# Side-chain replacements in a minibinder against a hydrogenase maturation protease

The target is a hydrogenase maturation protease from sulfur-oxidizing symbionts.

Target sequence: MPPILLIGYGNLARGDDALGPLLLDRIRPWIKQQGLPVDLLQEHQLQAELIMDLRERDLVIFIDASVGINSAIDFRRVEPEDNSSFTTHAVSPGTLLKTCINLYAEAPADTYVLSIRGYDFSLGEALSQQAAENLVAAIEFLKKHLNKRITETTGKPA

Starting binder sequence: NDEAEERRGDRLLREFIRLAFSGEASAEEVERFYDRAMRQELSEEIRRHFRAVLDYYYENLAPQQ

Structure prediction before any mutation:
């Protein structure tokens, strides 16, 4: 099992909500070309069974669109979250992490969210121009982060 | 055989987690799924995970009515 997992999620039919899945599509050729030990999971939304995919990972990065940030991207560590409701609230990365710990007595060594600023989430719309620019920034950030991570674990540049 | 058994076990476990965490299934439905799955040829590891999910379900998710 690859030690690195990227989960890009969002509704492809709703404009900038596609940012997470689109990042995965754009970075996949580079990951394959570099031979990086990375799994890519594309989801419409986060669901409880994803806790199975968090097992035996060194690094997990959740990737989504956000309207709540003022920068092009935001990258932050996920903390386990004591939220037991999967049916009344959107499942969060923190809830998945906490559930994984509760069920399996294990967690990824590092878990992050990469949020990409979106602007227009209308049904049927393409990615906005500003979101497309932020997507480029996110791809560049993620490539650098992954290269650094692999260098630290192997002692060799990718 | 072992690969096919593991893939089937993984699918069943994902389905079970989805059911147990849905908030829409009755305890009877969750228990019936569990009982049917336990009758399958499953690895020891997968069986342990099914039990952990069922225990978690009763402690955290099952209706308290």
């Amino acid at each position: 099992m690859p030690p690195i997992l990227l989960i890009g999620y969002g509704n492809l039919a709703r404009g900038d909500d596609a940012l997470g899945p689109l990042l995965l599509d754009r970075i996949r050729p580079w990951i394959k070309q570099q031979g990086l030990p990375v799994d890519l999971l594309q989801e419409h939304q986060l669901q409880a069974e994803l806790i199975m995919d968090l097992r035996e990972r060194d690094l997990v990065i959740f990737i989504d669109a956000s309207v709540g940030i003022n920068s092009a991207i935001d990258f932050r560590r996920v903390e386990p979250e004591d939220n037991s409701s999967f049916t009344t609230h959107a499942v969060s990365p923190g809830t998945l992490l906490k559930t994984c710990i509760n069920l399996y007595a294990e967690a990824p060594a590092d878990t992050y969210v990469l949020s990409i600023r979106g602007y227009d989430f209308s049904l049927g719309e393409a990615l906005s121009q500003q979101a497309a620019e932020n997507l480029v920034a996110a791809i560049e950030f993620l490539k650098k982060h992954l290269n650094k991570r692999i260098t630290e674990t192997t002692g060799k540049p990718a | 055989n072992d690969e096919a058994e593991e893939r089937r076990g993984d699918r069943l476990l994902r389905e079970f987690i989805r059911l147990a965490f849905s908030g829409e299934a009755s305890a009877e439905e969750v228990e019936r799924f569990y009982d049917r799955a336990m009758r399958q040829e499953l690895s020891e590891e997968i069986r342990r995970h099914f039990r952990a999910v069922l225990d978690y379900y009763y402690e955290n998710l099952a209706p308290q009515q």

All structures and binding changes here are computed, not measured, and reflect how a structure prediction model rates each variant's interface.

## Trial 1: S22K and Y56S

S22K with Y56S scores far below the starting design, which remains the parent sequence. Tyr56, on binder helix 3, packs against target Asn102 and Leu103, whereas the small serine only grazes Phe86 and Leu103. On helix 1, Lys22 brushes target Gln47, Phe86 and Thr87, where serine has no steady contact. Losing the ring is the likelier cause, though the pair is not separated.

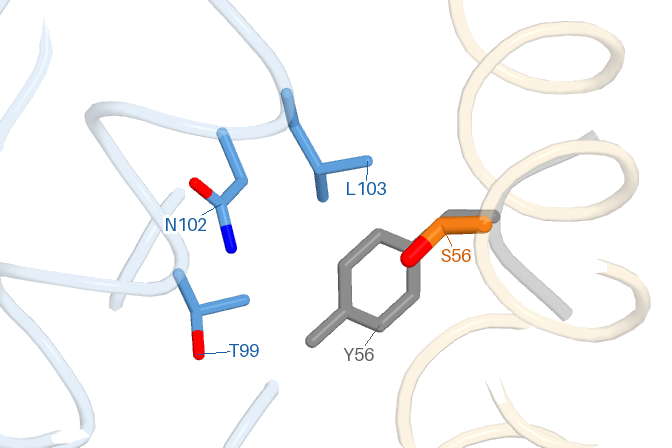
Y56S beside target Thr99, Asn102 and Leu103, with the old side chain in gray, the new one in orange and target residues in blue. Here and below, any dashes link polar atoms that lie close in one sampled model; the text counts only contacts that most of the models share.

## Trial 2: R18S and F21Q

Predicted affinity is much lower with R18S and F21Q. In the parent's helix 1, Arg18 forms a salt bridge with target Glu49, and Phe21 packs against target Ala48, Phe86 and Thr99. The variant gives up both a charge and a hydrophobic ring, and the model cannot place it reliably. Either loss could be responsible.

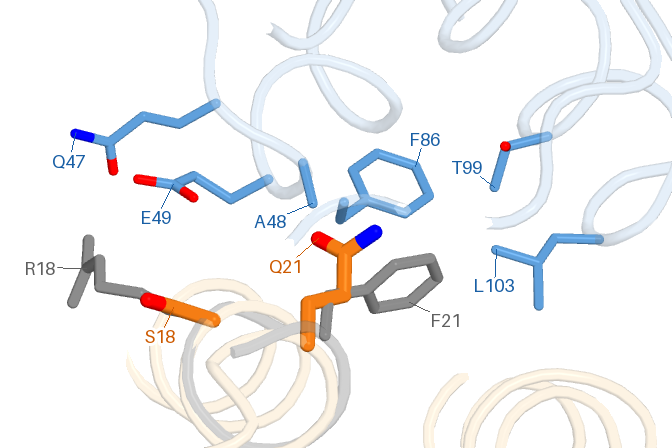
F21Q and R18S laid onto the parent's pose, near target Ala48, Glu49, Phe86 and Thr99.

## Trial 3: R14E and I17N

The variant carrying R14E and I17N ranks far worse, and its binding position is uncertain. On binder helix 1, Arg14 lies against target Glu49 and Met52 and pairs with Asp53, while Ile17 packs against Ala48, Glu49, Ile51 and Met52. Glutamate would plausibly be repelled by the two target acids, and asparagine would put a polar amide on a largely hydrophobic patch.

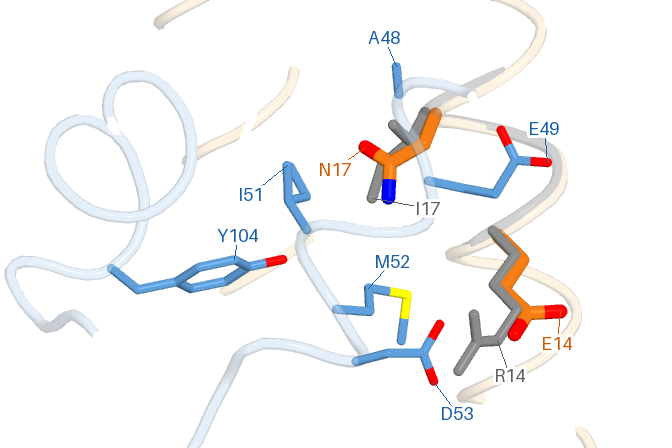
I17N and R14E laid onto the parent's pose, near target Ala48, Glu49, Ile51, Met52 and Asp53.

## Trial 4: R14M and A52M

Together, R14M and A52M come out far behind in the prediction. Binder Met14 still packs against target Glu49 and Met52 but cannot form the salt bridge to Asp53. On helix 3, the binder's own new Met52 packs against target Leu103 and Tyr104, where alanine only skims Leu103. Binder Ile17 also loses target Ile51, and binder Glu45 its salt bridge to target Arg55. The missing charge at position 14 may outweigh the added packing.

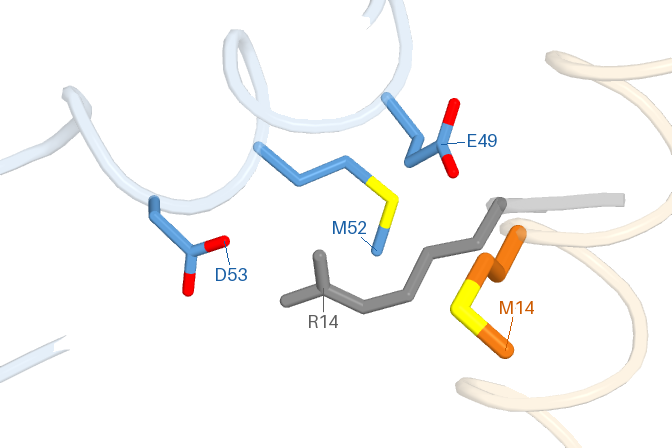
R14M with target Glu49, Met52 and Asp53.

## Trial 5: L19F

L19F scores above the starting design and gives the new parent sequence. Neither leucine nor phenylalanine at this helix 1 position touches the target steadily. The binder even loses the Glu45 salt bridge to target Arg55 and the packing of Val53 against target Leu103. The contacts do not explain the gain, which might arise within the binder itself.

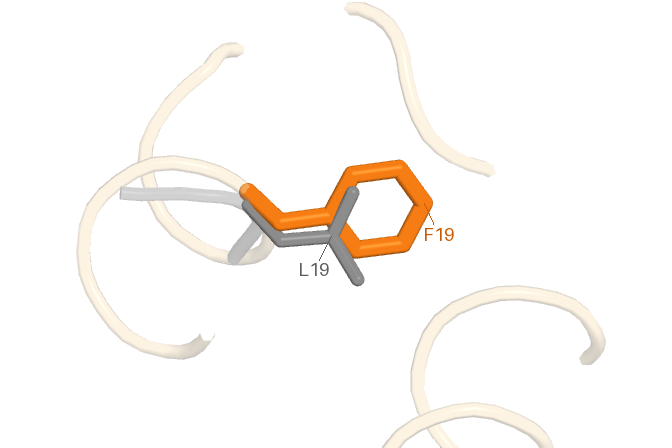
L19F, with no target residue close enough to be drawn.

## Trial 6: R18H

R18H leaves predicted affinity about the same and is not carried forward. Binder His18 still packs against target Glu49 and trades the salt bridge for a hydrogen bond. A polar partner for this carboxylate seems to be enough, even without a full positive charge.

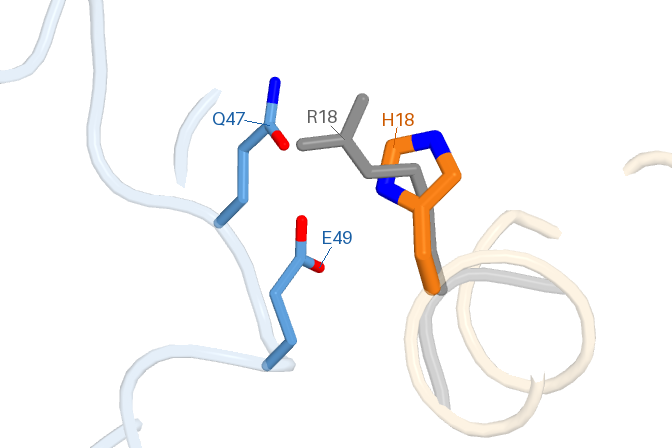
R18H with target Gln47 and Glu49.

## Trial 7: F21W and Y56W

F21W plus Y56W is expected to reduce affinity sharply. Binder Trp21 keeps the phenylalanine's contacts and adds target Ile51 and Leu103. Trp56, however, leaves the site that tyrosine now occupies on target Thr99, Asn102 and Leu103, and rests against Phe86. Binder Asp10, Glu45 and Ala52 gain contacts, with no net benefit. Two bulky indoles may not fit this surface together, but neither is tested alone.

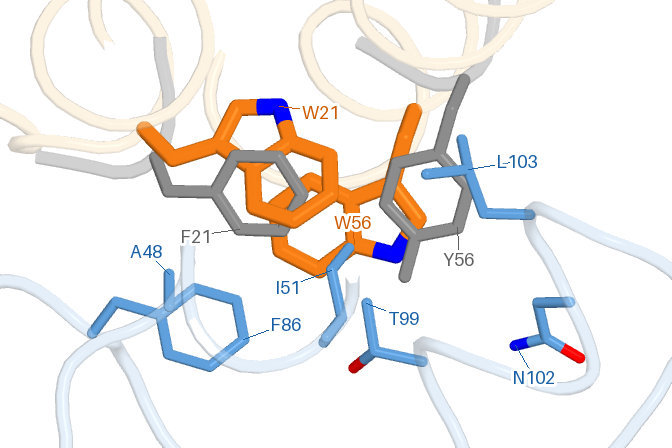
F21W and Y56W among target Ala48, Ile51, Phe86, Thr99, Asn102 and Leu103.

## Trial 8: D10E and F21Y

With D10E and F21Y, the design ranks about level with the parent sequence, which is retained. On helix 1, Asp10 only skims target Met52, and Glu10 has no steady contact. Tyr21 keeps target Ala48 and Phe86 but loses Thr99, while binder Leu61 picks up Phe86. Position 21 appears to tolerate a hydroxyl on its ring.

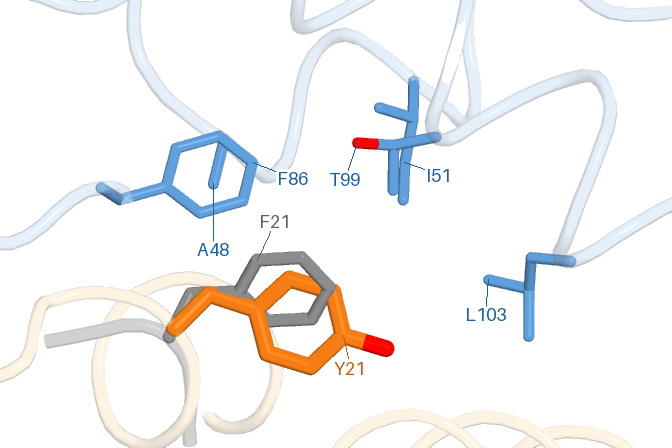
F21Y with target Ala48, Ile51, Phe86, Thr99 and Leu103.

## Trial 9: Y56L

Y56L alone scores far below the parent. Leucine keeps target Leu103 and reaches Phe86 but gives up Thr99 and Asn102, and binder Phe21 loses Thr99 too. New contacts, including a hydrogen bond from binder Asn60 to the backbone of target Phe86, do not compensate. Hydrophobicity alone seems insufficient at position 56.

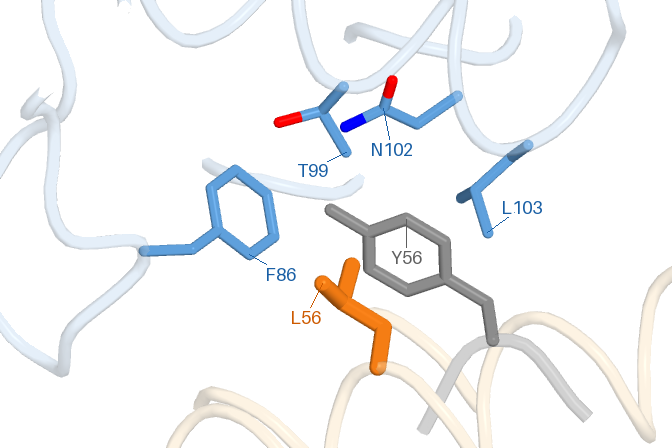
Y56L with target Phe86, Thr99, Asn102 and Leu103.

## Trial 10: Y56Q

Predicted affinity is also much lower for Y56Q. Binder Gln56 still packs against target Asn102 and Leu103, losing only Thr99. Touching much the same residues is evidently not enough, perhaps because a flexible amide cannot cover them as tyrosine's broad, rigid ring does.

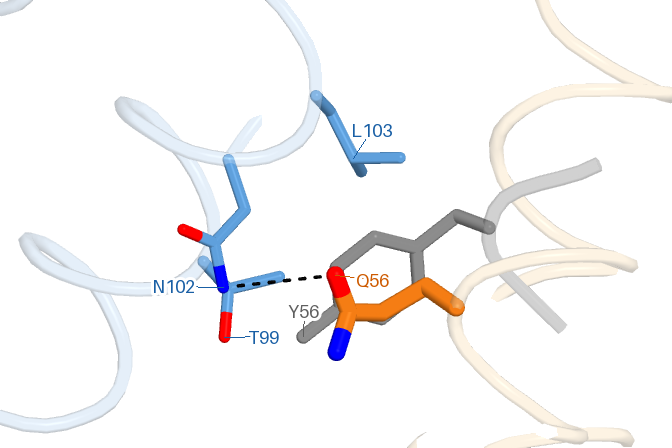
Y56Q with target Thr99, Asn102 and Leu103.

## Trial 11: R14L

R14L ranks far worse, and the model finds no dependable arrangement for the complex. Leucine might pack against target Met52, but it lacks the reach and charge that let arginine pair with Asp53. This single replacement shows that binder Arg14 matters in its own right, and suggests that its loss contributes to the drops in trials 3 and 4.

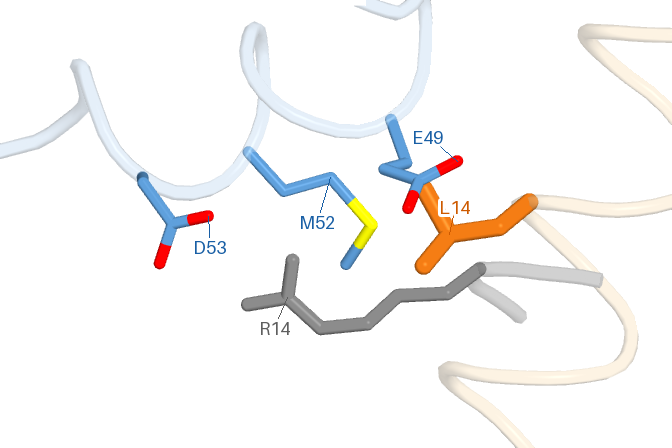
R14L with target Glu49, Met52 and Asp53.

## Trial 12: D10L

D10L comes out behind in the prediction. Like aspartate, binder Leu10 makes only glancing contact with target Met52, and Leu61 gains packing against target Phe86. These contacts offer no clear reason for the decline, although a hydrophobic side chain may be left exposed at this edge of the interface.

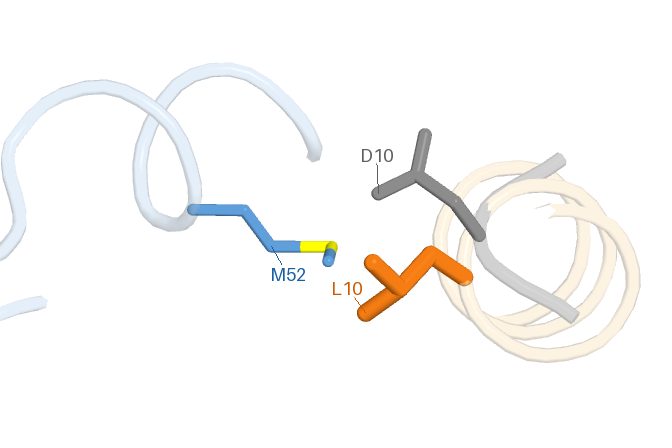
D10L beside target Met52.

## Trial 13: P63L and Q64F

P63L with Q64F is expected to enhance affinity, and both replacements enter the parent sequence. The original residues, in the binder's C-terminal loop, have no steady target contact. Leu63 now makes a backbone-to-backbone hydrogen bond with target Phe86, and Phe64 packs against that same residue, while binder Phe21 loses Thr99. Removing proline frees the backbone and supplies an amide hydrogen, and phenylalanine offers an aromatic partner. Either or both could help anchor the tail.

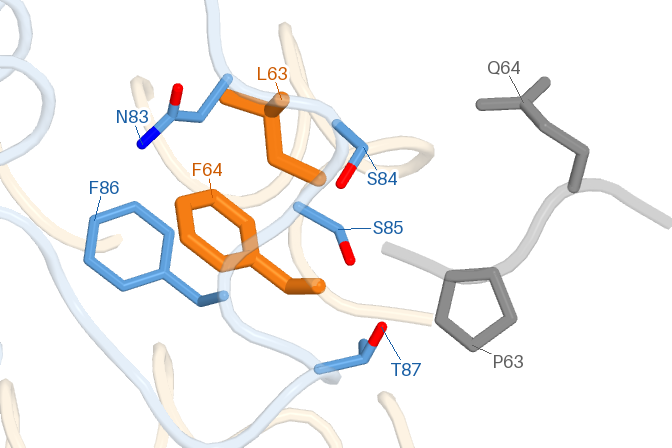
P63L and Q64F near target Ser85, Phe86 and Thr87, with the old binder laid onto the new pose.

## Trial 14: R14N and I17M

The R14N and I17M variant scores far below the new parent and cannot be positioned with confidence. Binder Asn14 is too short and uncharged to reproduce the salt bridge with target Asp53. Met17 is hydrophobic but more flexible than the isoleucine lying against target Ala48, Glu49, Ile51 and Met52. Losing Arg14 could suffice, so this says little about methionine.

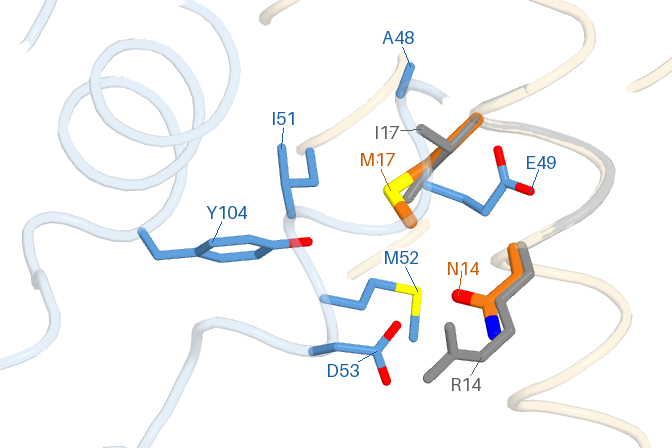
I17M and R14N laid onto the parent's pose, near target Ala48, Glu49, Ile51, Met52 and Asp53.

## Trial 15: L13E and F21L

L13E and F21L together rank worse. On binder helix 1, Glu13 keeps leucine's packing against target Met52 and adds a hydrogen bond to Tyr104. Leu21 contacts target Ala48 and Phe86, where this parent's Phe21 packs only against Ala48, and binder Glu45 regains its salt bridge. The contacts therefore look richer. Placing a charge against methionine, or losing the aromatic ring, may cost more than they return.

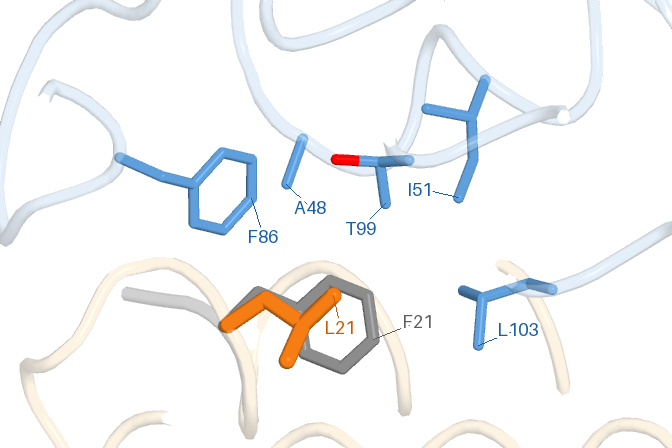
F21L with target Ala48, Ile51, Phe86, Thr99 and Leu103.

## Trial 16: V53Y and Y56H

Predicted affinity is far lower with V53Y and Y56H. On binder helix 3, Val53 only grazes target Leu103, whereas Tyr53 packs against Ile51, Leu103 and Tyr104 and hydrogen-bonds to the last. His56 keeps target Thr99 and Leu103 but exchanges Asn102 for Phe86. The whole binder shifts, and its Phe64 slides from target Phe86 to Ser85. Added bulk at 53 may force this move, or histidine may be a poor substitute for tyrosine.

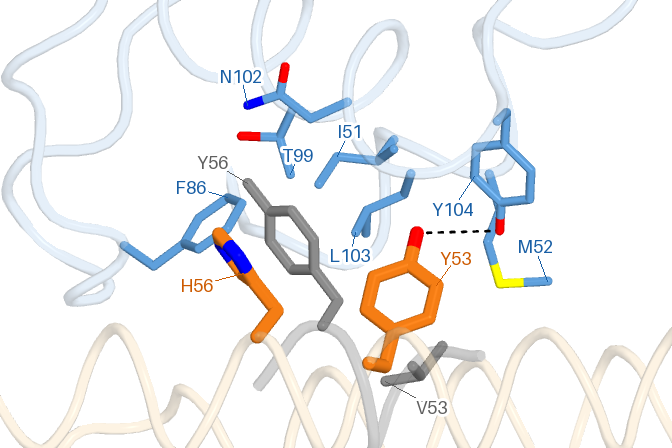
Y56H and V53Y among target Ile51, Phe86, Thr99, Asn102, Leu103 and Tyr104.

## Trial 17: I17L and E24F

Combining I17L with E24F puts the design far behind in the prediction. Binder Leu17 retains target Glu49 and Met52 but loses Ala48 and Ile51. Position 24, in a binder loop, has no steady target contact with either side chain. Binder Glu45 and Val53 recover their earlier contacts. Isoleucine's branching may fit the patch better than leucine's, though an indirect effect of Phe24 cannot be excluded.

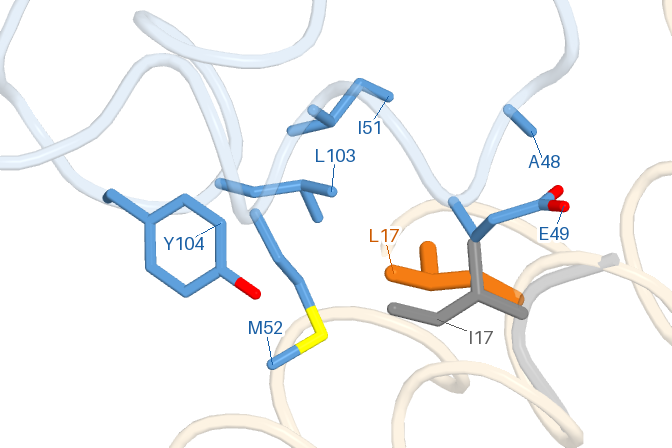
I17L with target Ala48, Glu49, Ile51 and Met52.

## Trial 18: A52L and Y58L

A52L with Y58L ranks better, and the pair is carried forward. Both sit on binder helix 3. Leu52 packs against target Leu103 and Tyr104, extending alanine's marginal contact, while position 58 has no steady target contact before or after. The added hydrophobic packing is a plausible source of the gain, although it is not isolated. Methionine reaches the same residues in trial 4, but without Arg14. Binder Tyr56 loses target Thr99 here, so that contact appears dispensable.

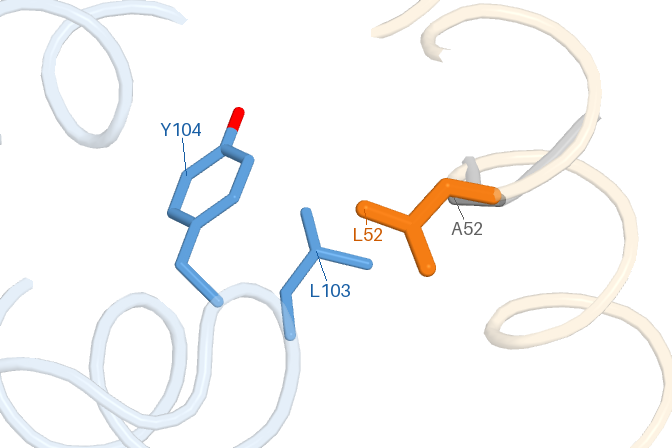
A52L with target Leu103 and Tyr104.

## Trial 19: H49Q and D55A

H49Q plus D55A scores far below the parent. On binder helix 3, Gln49 preserves histidine's packing and hydrogen bond with target Tyr104 but loses target Met52. Binder position 55 has no steady target contact in either form. Binder Ile17 regains target Ile51 and Glu45 pairs with target Arg55, but binder Arg48 also comes close to that arginine. Lost ring packing and charge repulsion may both contribute.

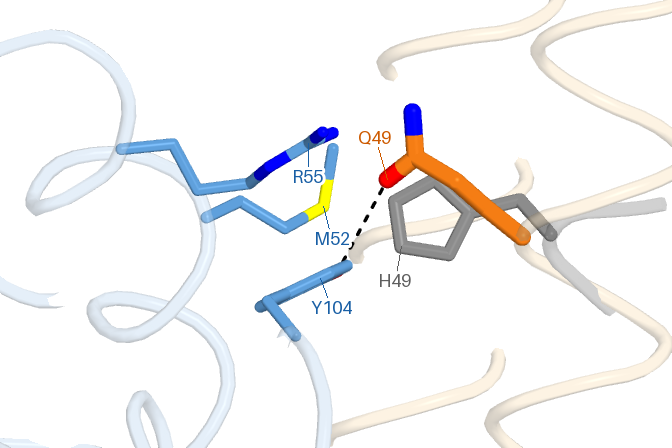
H49Q with target Met52, Arg55 and Tyr104.

## The final design

The best design is the one from trial 18, carrying L19F, A52L, Y58L, P63L and Q64F. It ranks far better than the starting design, and its interface is predicted with confidence.

Final binder sequence: NDEAEERRGDRLLREFIRFAFSGEASAEEVERFYDRAMRQELSEEIRRHFRLVLDYYLENLALFQ

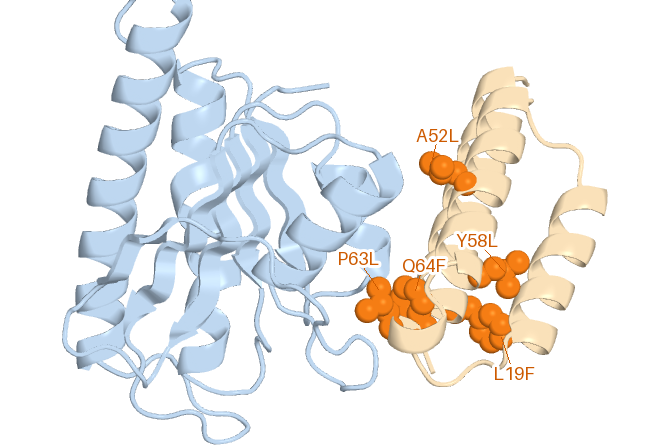
The final complex, with the target in pale blue, the binder in pale orange and side chains that differ from the start as orange spheres.

## What this target wants from a binder

On binder helix 1, the predictions favor Arg14, which lies across target Glu49 and Met52 and pairs with Asp53. Position 18 suits a polar partner for target Glu49, either arginine or histidine. Leu13 and Ile17 cover target Met52, with Ile17 also reaching Ala48, and phenylalanine or tyrosine at 21 meets Ala48 and Phe86. The evidence for positions 13, 17 and 21 comes only from paired replacements.

On helix 3, the predictions favor Tyr56 against target Asn102 and Leu103. Paired trials also support His49 against target Met52 and Tyr104, Leu52 against Leu103 and Tyr104, and a Leu63 and Phe64 tail engaging Phe86. Binder Phe19 helps without steady target contact.

The predictions argue most clearly against replacing binder Arg14 or Tyr56, since every such variant ranks far worse. They also disfavor leucine at 10 and, less certainly, tyrosine at 53 or tryptophan at both 21 and 56. Extra contacts alone are a poor guide: the salt bridge from binder Glu45 to target Arg55 returns in several lower-ranking variants and is absent from the final design.